Mutations in an antibody Fv against a Bacillales thioredoxin domain-containing protein

The surface that the binder covers on its target, a thioredoxin domain-containing protein from Bacillales, is part helix and part loop. A helical stretch presents leucine, asparagine, tyrosine and proline side chains. Beside it, one loop exposes a leucine and a cysteine, while another offers a glutamate, a serine and backbone groups available for hydrogen bonding.

The target sequence is: MQDWTKEKQLEERILQEEKLALYFYTPLCGTCQLAGRMLEIAEQAVPRFPYAKANLNYVPQMAEKYQIESVPCLLLLKNGKAIDKVYAFQSVPALFEKLSSF

The starting Fv is: VH: EVQLVQSGAEVKKPGSSVKVSCKASGYTFSDYFISWVRQAPGQGLEWMGEIILILDEAYYAQKFQGRVTITADESTSTAYMELSSLRSEDTAVYYCARREDLRSGLDYWGQGTLVTVSS VL: NFMLTQPHSVSESPGKTVTISCTRSSGDIRSMYVQWYQQRPGSAPTTVIYRNNQRPSGVPDRFSGSIDSSSNSASLTISGLKTEDEADYYCQSSKLSRMSLVFGGGTKLTVL

Structure prediction before any mutation:
């Protein structure tokens, strides 16, 4: 999964992808480490589109743009438009189902 | 030792502006946010906005949008809050406080700066 | 947007235990960390609880924080009350999509 924390034109980079799984976290988020590892496992099973992550502290405008209410947060994006917004990473099988149907 | 030292009390007329300084020491200034919080006499705490120093970008509470400007000078480790078009209801103690990230709260507070707006 | 509601005042005797509630009006209290600040008269606030239940260095262990998801609230509990605990107490959370802090209205603790 690519790290887009330092993307200078993050909004433009997002629009370059027809489909994108974009994962937001912060270092002080106690559950973000587990959620990130679960997503990495699911990525290996559904490698059909790019996966990226960003530390929200460096891209706080994304919280307003996509109405992110908590971290961890997974956005499933089509041409920059959020199709799904996932906060509860219940299990790897649950993530797999969401990503497979994306 | 982390310290936030603010500029002294000010008396202002309605319609004027005030600029409060907050000098930080004891830590790496650019690694943190500086928030501004005010407290009117006998009232609670009200968040005004903050600057994210690594981005050099300020974010404001909707109530203060257009009247408040938050800036910083990294060379002096000093943050500033300027409030314009002052009214009597802007009479308050203004605090700066340090914030680590978007999920955290405030860990160190300045001593406060009393701003009195009277005609 | 959401609000944090605290009781206006609480009082209790020295040596007893007090609990100050902080109820979130909408959205899940667990979505963001809750902090608690103590403000003695004429002084700046100081942090007594961060990340729901953590104490900064120098804060006595008689201060504790908790979250109750069923009532959508946070609580500050102070056991073994001392007269020096008499202060205003504020809870605080965040609205991440607004990049903003939200404070409770404050609770005046009187130790009689």
């Amino acid at each position: 999964m690519q790290d887009w924390t330092k993307e200078k034109q993050l909004e433009e980079r997002i629009l370059q992808e027809e489909k994108l799984a974009l994962y937001f976290y912060t270092p002080l988020c106690g559950t973000c480490q587990l959620a990130g590892r679960m997503l990495e496992i699911a990525e290996q099973a559904v490698p059909r589109f790019p996966y990226a992550k960003a530390n929200l502290n460096y891209v706080p405008q994304m919280a307003e743009k996509y109405q992110i209410e908590s971290v961890p947060c997974l956005l499933l994006l089509k041409n920059g438009k959020a199709i799904d917004k996932v906060y509860a990473f219940q299990s790897v099988p649950a993530l797999f189902e969401k990503l497979s149907s994306f | 030792e982390v310290q936030l030292v603010q500029s002294g009390a000010e008396v202002k007329k309605p319609g004027s502006s005030v600029k409060v300084s907050c000098k930080a020491s004891g830590y790496t200034f650019s690694d943190y946010f500086i928030s501004w919080v005010r407290q009117a006499p006998g009232q609670g705490l009200e968040w005004m906005g903050e600057i994210i120093l690594i981005l050099d970008e300020a974010y404001y509470a909707q109530k203060f949008q257009g009247r408040v400007t938050i800036t910083a000078d990294e060379s002096t480790s000093t943050a500033y809050m300027e409030l314009s078009s002052l009214r009597s209801e802007d009479t308050a103690v203004y605090y700066c406080a340090r914030r680590e990230d978007l999920r955290s709260g405030l860990d160190y507070w300045g001593q406060g700066t009393l701003v009195t707006v009277s005609s | 947007n959401f609000m944090l509601t605290q009781p206006h005042s609480v009082s209790e005797s020295p040596g007893k235990t007090v609990t100050i509630s902080c109820t979130r009006s909408s959205g899940d209290i667990r979505s963001m960390y809750v902090q608690w600040y103590q403000q003695r008269p004429g002084s700046a606030p100081t942090t007594v609880i961060y990340r729901n239940n953590q104490r900064p260095s120098g804060v006595p262990d008689r201060f504790s924080g908790s979250i109750d998801s069923s009532s959508n609230s946070a609580s500050l509990t102070i056991s073994g009350l001392k007269t020096e605990d008499e202060a205003d107490y504020y809870c605080q959370s965040s609205k991440l999509s607004r990049m903003s802090l939200v404070f409770g209205g404050g609770t005046k603790l009187t130790v009689l």

Residues are numbered sequentially along each chain, not by an antibody scheme. Binder residues are labelled heavy or light, and all others belong to the target. Every structure and every change in binding described here is computed, with nothing measured in the laboratory.

In the starting model, heavy CDR-H2 lies against Y58 and P60, heavy CDR-H3 spans the surface from L28 to the helical stretch, and light CDR-L3 follows the loop from Q67 to S70. Each variant is built on, and compared with, the best design so far, called the incumbent.

Binding after light S31L is predicted to be much weaker. The original serine, in CDR-L1, makes a backbone hydrogen bond to S70, whereas the leucine variant cannot be placed reliably on the target. Since leucine has the same backbone groups, the likely difficulty is its larger, nonpolar side chain so close to a polar loop.

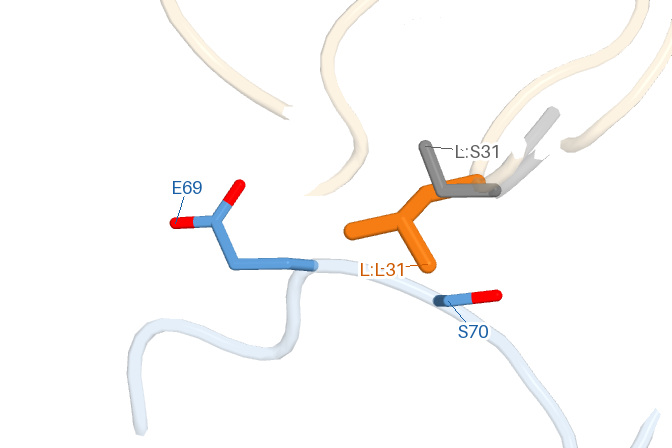
Light S31L is shown near E69 and S70, with the old side chain in gray, the new one in orange and target residues in blue. In every panel, a dashed line is a polar contact in that particular model; the text counts only contacts that most of the models share.

Heavy I54V leaves the modelled hold on the target about as it was. Isoleucine at this CDR-H2 position rests against Y58, and valine, a similarly branched residue with one carbon fewer, does the same. The extra carbon apparently adds little against the tyrosine. With no gain, the starting design remains the incumbent.

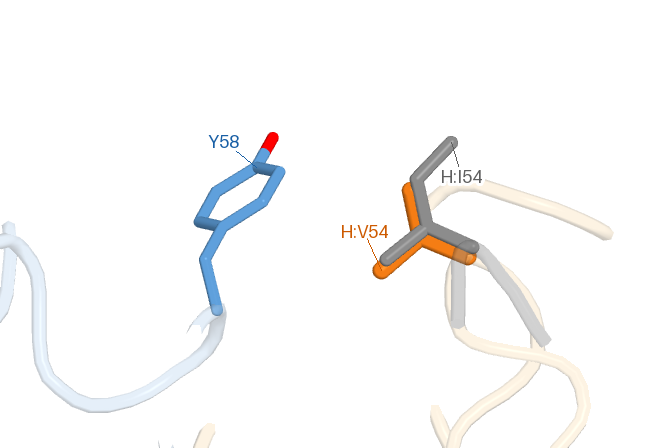
Heavy I54V is shown beside target Y58.

In terms of predicted binding, light S97K is a large step backward. The serine in CDR-L3 lies against Q67, pairs its backbone with that of I68 and forms a hydrogen bond to E69. With lysine, no dependable arrangement of the complex emerges. A positive charge might seem suited to the nearby glutamate, but so close an approach of the backbones probably leaves little room for a long side chain.

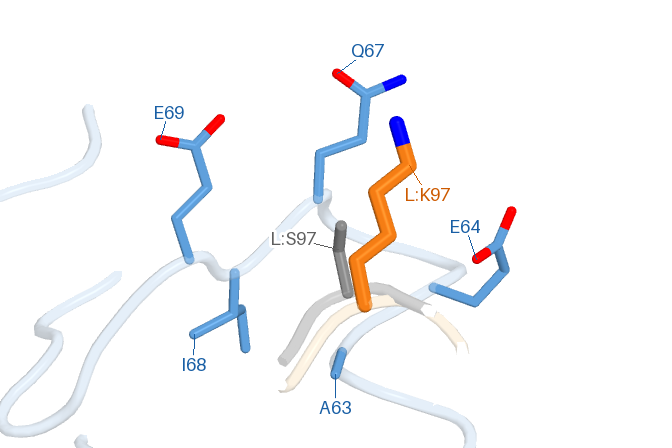
Light S97K is shown with target residues including Q67, I68 and E69.

The binder bearing heavy L102N is expected to stick far worse than the incumbent. This CDR-H3 leucine nestles against L56 and P60 while its backbone forms a hydrogen bond to N57. The asparagine variant has no well-defined position on the target. Asparagine is roughly the size of leucine, which suggests that the trouble lies in presenting a polar amide to a hydrophobic patch.

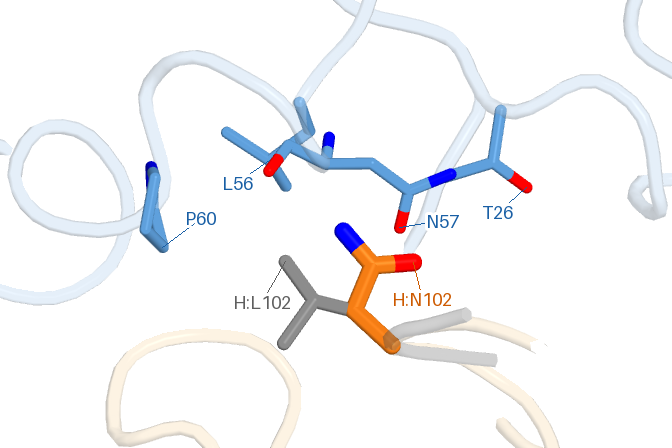
Heavy L102N, laid onto the incumbent's pose, is shown with target L56, N57 and P60.

Computed binding after heavy D101T is much weaker. The aspartate, also in CDR-H3, touches L28 and N57 and forms a hydrogen bond to the latter. The threonine complex is too uncertain for its contacts to be read. Threonine lacks the carboxylate and branches close to the backbone, so it may be unable to reach polar partners here in the same way.

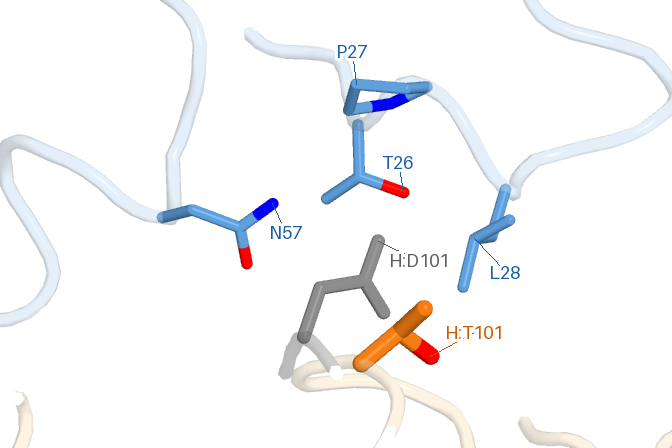
Heavy D101T, superimposed on the incumbent's pose, is shown with target T26, P27, L28 and N57.

Heavy L102W leaves the predicted hold far looser. In place of the leucine's fit against L56 and P60, there is no binding mode that can be trusted. Tryptophan keeps the position hydrophobic, so that property alone seems insufficient, and its broad, rigid ring may simply exceed the space available.

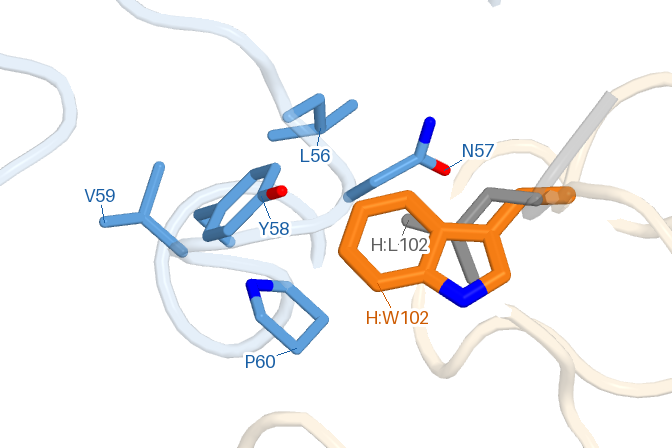
Heavy L102W, laid onto the incumbent's pose, is shown against target residues L56 to P60.

In terms of computed binding, heavy D101E is an improvement over the incumbent. Like the aspartate, the glutamate touches L28 and N57. It gives up the hydrogen bond to N57 in this model, but now lies against T26 and forms hydrogen bonds to T26 and to the backbone of L28. The charge is unchanged, so the gain plausibly comes from the extra methylene, which lets the carboxylate reach the loop. The variant becomes the incumbent, and heavy E101 is carried forward.

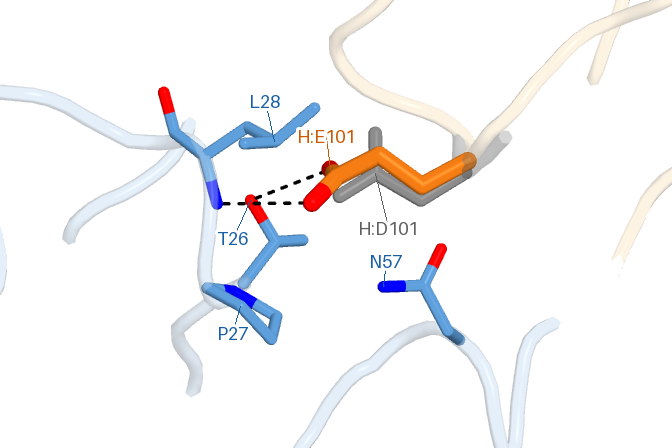
Heavy D101E is shown with target T26, P27, L28 and N57.

The binder bearing heavy L102T is predicted to stick far worse than this new incumbent. Threonine retains the contact and backbone hydrogen bond with N57, and adds a side-chain bond to it, but loses the leucine's packing against L56 and P60. Elsewhere, heavy R103 settles against T26 and V71, while heavy E101 loses its packing with T26, light S97 its packing with Q67, and light K95 its salt bridge to E69. The added polar bond appears to be poor compensation for the hydrophobic fit and the contacts lost with it.

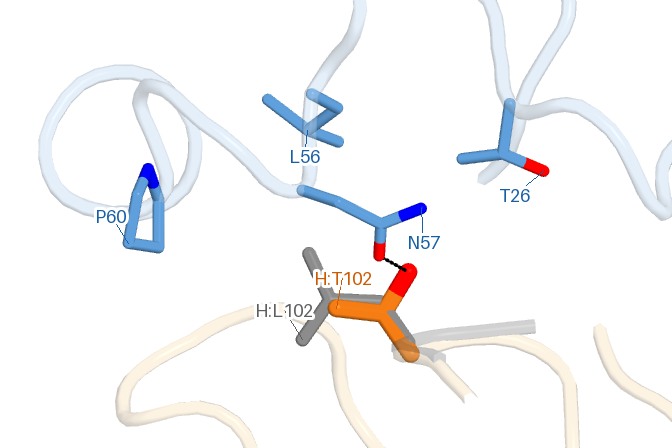
Heavy L102T is shown with target T26, L56, N57 and P60.

Binding after heavy E100W is modelled as much weaker. The glutamate in CDR-H3 leans against L28, and although a large aromatic group might be thought a better partner for a leucine, the variant finds no convincing placement. Either the added bulk or the loss of the acidic group could be responsible.

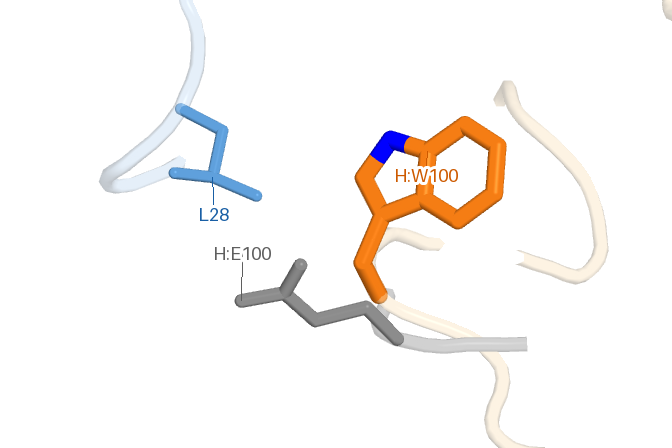
Heavy E100W is shown beside target L28.

Heavy F33W leaves the computed hold far looser. At this CDR-H1 position, phenylalanine and tryptophan alike only graze N57, so the direct contact does not explain the result. The differences lie elsewhere: heavy R103 gains packing with T26 and V71, but heavy E101 loses its packing with T26, light L96 parts from L56, and the salt bridge from light K95 to E69 breaks. The larger ring may displace the neighbouring binding loops.

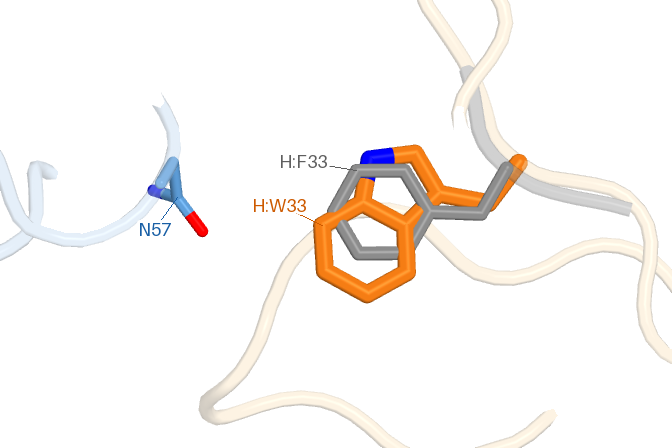
Heavy F33W is shown near target N57.

For predicted binding, light L96V is a large step backward. The leucine in CDR-L3 bridges helix and loop, fitting against L56, I68, E69 and S70. With valine, the position of the binder becomes uncertain. Valine is still hydrophobic, but is probably too short to span this site.

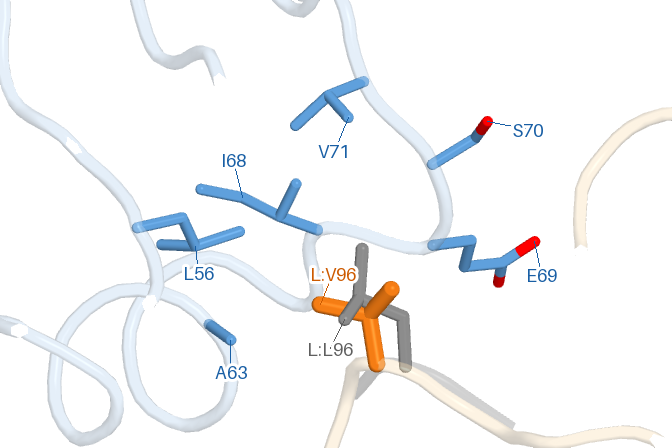
Light L96V is shown with target residues including L56, I68, E69 and S70.

The binder bearing heavy L102G is expected to stick far worse than the incumbent. Glycine removes the side chain that lies against L56, N57 and P60, and no reliable complex results. It may also make the loop more flexible. Taken with the asparagine, tryptophan and threonine variants, this suggests that the position needs both the nonpolar character and the approximate shape of leucine.

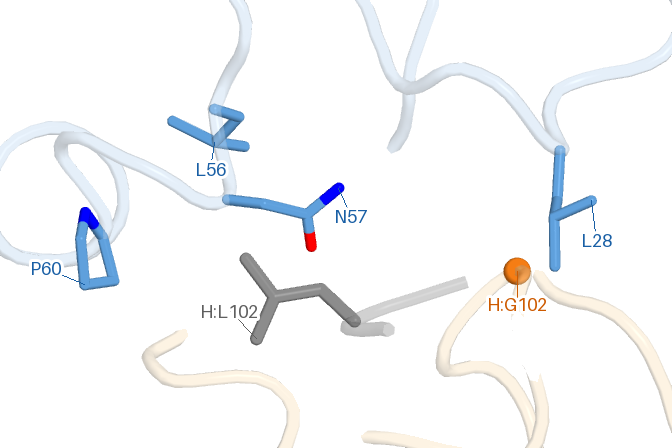
Heavy L102G, superimposed on the incumbent's pose, is shown with target L28, L56, N57 and P60.

Binding after heavy E57R is predicted to be stronger. Neither the glutamate nor the arginine at this CDR-H2 position makes a persistent contact with the target, so the contacts offer no explanation. Reversing the charge could alter longer-range electrostatics or the conformation of the loop, but both ideas are conjecture. Heavy R57 joins heavy E101 in the incumbent.

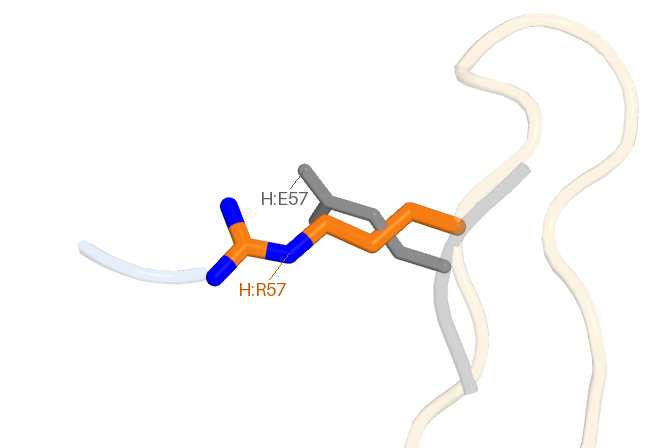
Heavy E57R is shown with no target residue close enough to be drawn.

Light S97G leaves the modelled hold far looser. The serine's contact with Q67 and its hydrogen bonds to I68 and E69 give way to glancing contact with A63, E64 and I68. Light K95 also loses its salt bridge to E69, although heavy R103 gains packing with V71. Glycine could in principle keep the backbone pairing, so its loss suggests that the serine side chain helps hold the loops in register, a role that lysine does not appear to fill either.

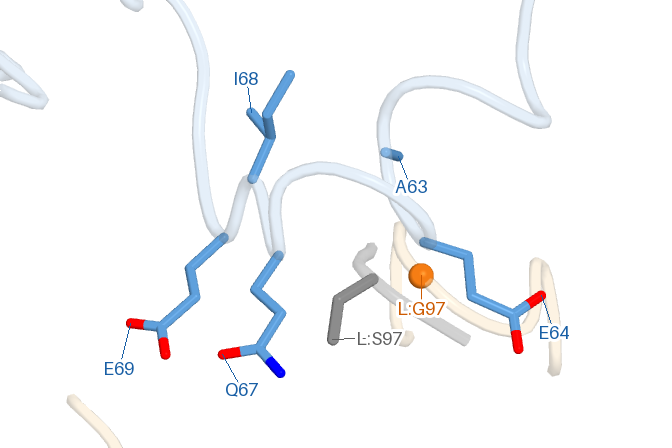
Light S97G is shown with target A63, E64, Q67, I68 and E69.

In terms of computed binding, heavy E100L is a large step backward. Where the glutamate rests against L28, the leucine merely brushes it. Heavy E101 gains a hydrogen bond to N57 but loses its packing with T26, and heavy R103 comes against T26 and V71. As leucine and tryptophan both fare badly, the glutamate may supply something a hydrophobic residue cannot, perhaps support for the shape of CDR-H3.

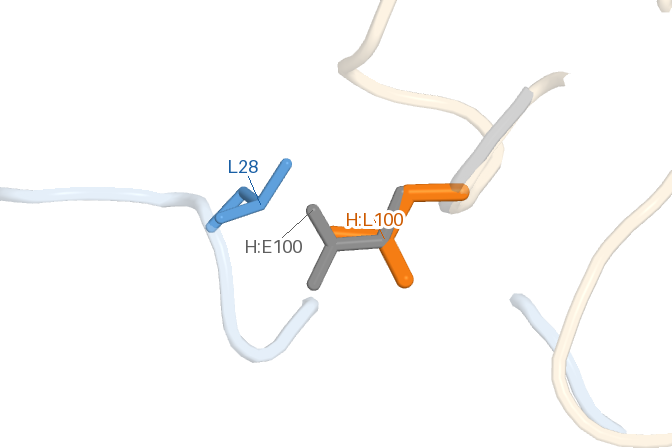
Heavy E100L is shown beside target L28.

The binder bearing heavy R103I is predicted to stick far better than the incumbent. This CDR-H3 arginine forms a hydrogen bond to S70 in the incumbent, having bonded to the backbone of V71 in the starting design. Isoleucine instead sits against L28 and C29. In addition, heavy E101 gains a hydrogen bond to N57, and light K95 packs against its salt-bridge partner E69. A compact hydrophobic residue probably suits the leucine and cysteine better than a long, flexible, charged one whose partners shift between variants. The mutation is kept.

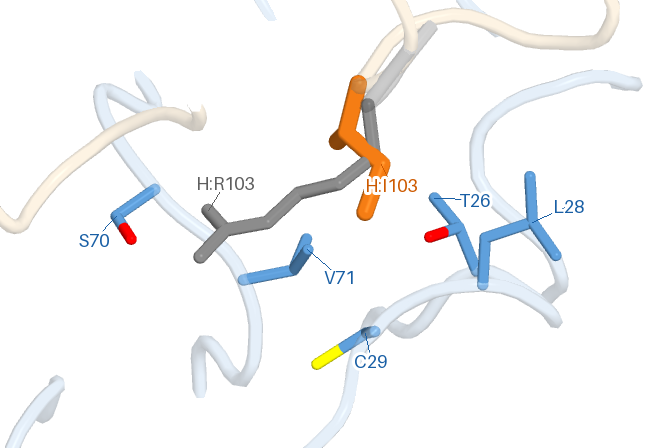
Heavy R103I is shown with target T26, L28, C29, S70 and V71.

The best design overall combines heavy E57R, heavy D101E and heavy R103I, and its predicted binding is far better than that of the starting Fv.

Its sequence is: VH: EVQLVQSGAEVKKPGSSVKVSCKASGYTFSDYFISWVRQAPGQGLEWMGEIILILDRAYYAQKFQGRVTITADESTSTAYMELSSLRSEDTAVYYCARREELISGLDYWGQGTLVTVSS VL: NFMLTQPHSVSESPGKTVTISCTRSSGDIRSMYVQWYQQRPGSAPTTVIYRNNQRPSGVPDRFSGSIDSSSNSASLTISGLKTEDEADYYCQSSKLSRMSLVFGGGTKLTVL

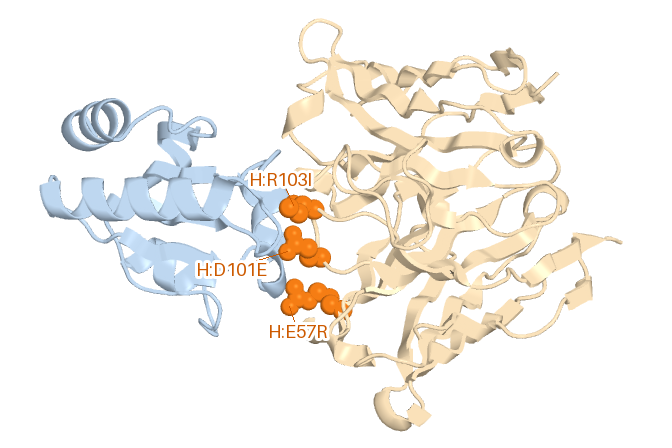
The whole final complex is shown with the target in pale blue, the binder in pale orange and the side chains that differ from the start as orange spheres.

The predictions favor an interface carried chiefly by heavy CDR-H3 and light CDR-L3. In the heavy chain, they favor glutamate at heavy 101, long enough to bond with T26, N57 and the L28 backbone, leucine at heavy 102 against L56 and P60, and isoleucine at heavy 103 against L28 and C29. Glutamate is preferred at heavy 100 and, for reasons the contacts do not reveal, arginine at heavy 57. Either isoleucine or valine serves at heavy 54 against Y58. In the light chain, they favor leucine at light 96 to bridge helix and loop, and small polar serines at light 31 and light 97 beside the loop from Q67 to S70, where light K95 pairs with E69.

The same predictions argue against hydrophobic replacements at heavy 100 and light 31, a larger ring at heavy 33, a shorter side chain at light 96, a long or absent one at light 97, and a polar, oversized or absent one at heavy 102. On this surface they favor medium-sized aliphatic side chains fitted to the nonpolar patches, together with polar groups of just the length needed to reach the loops.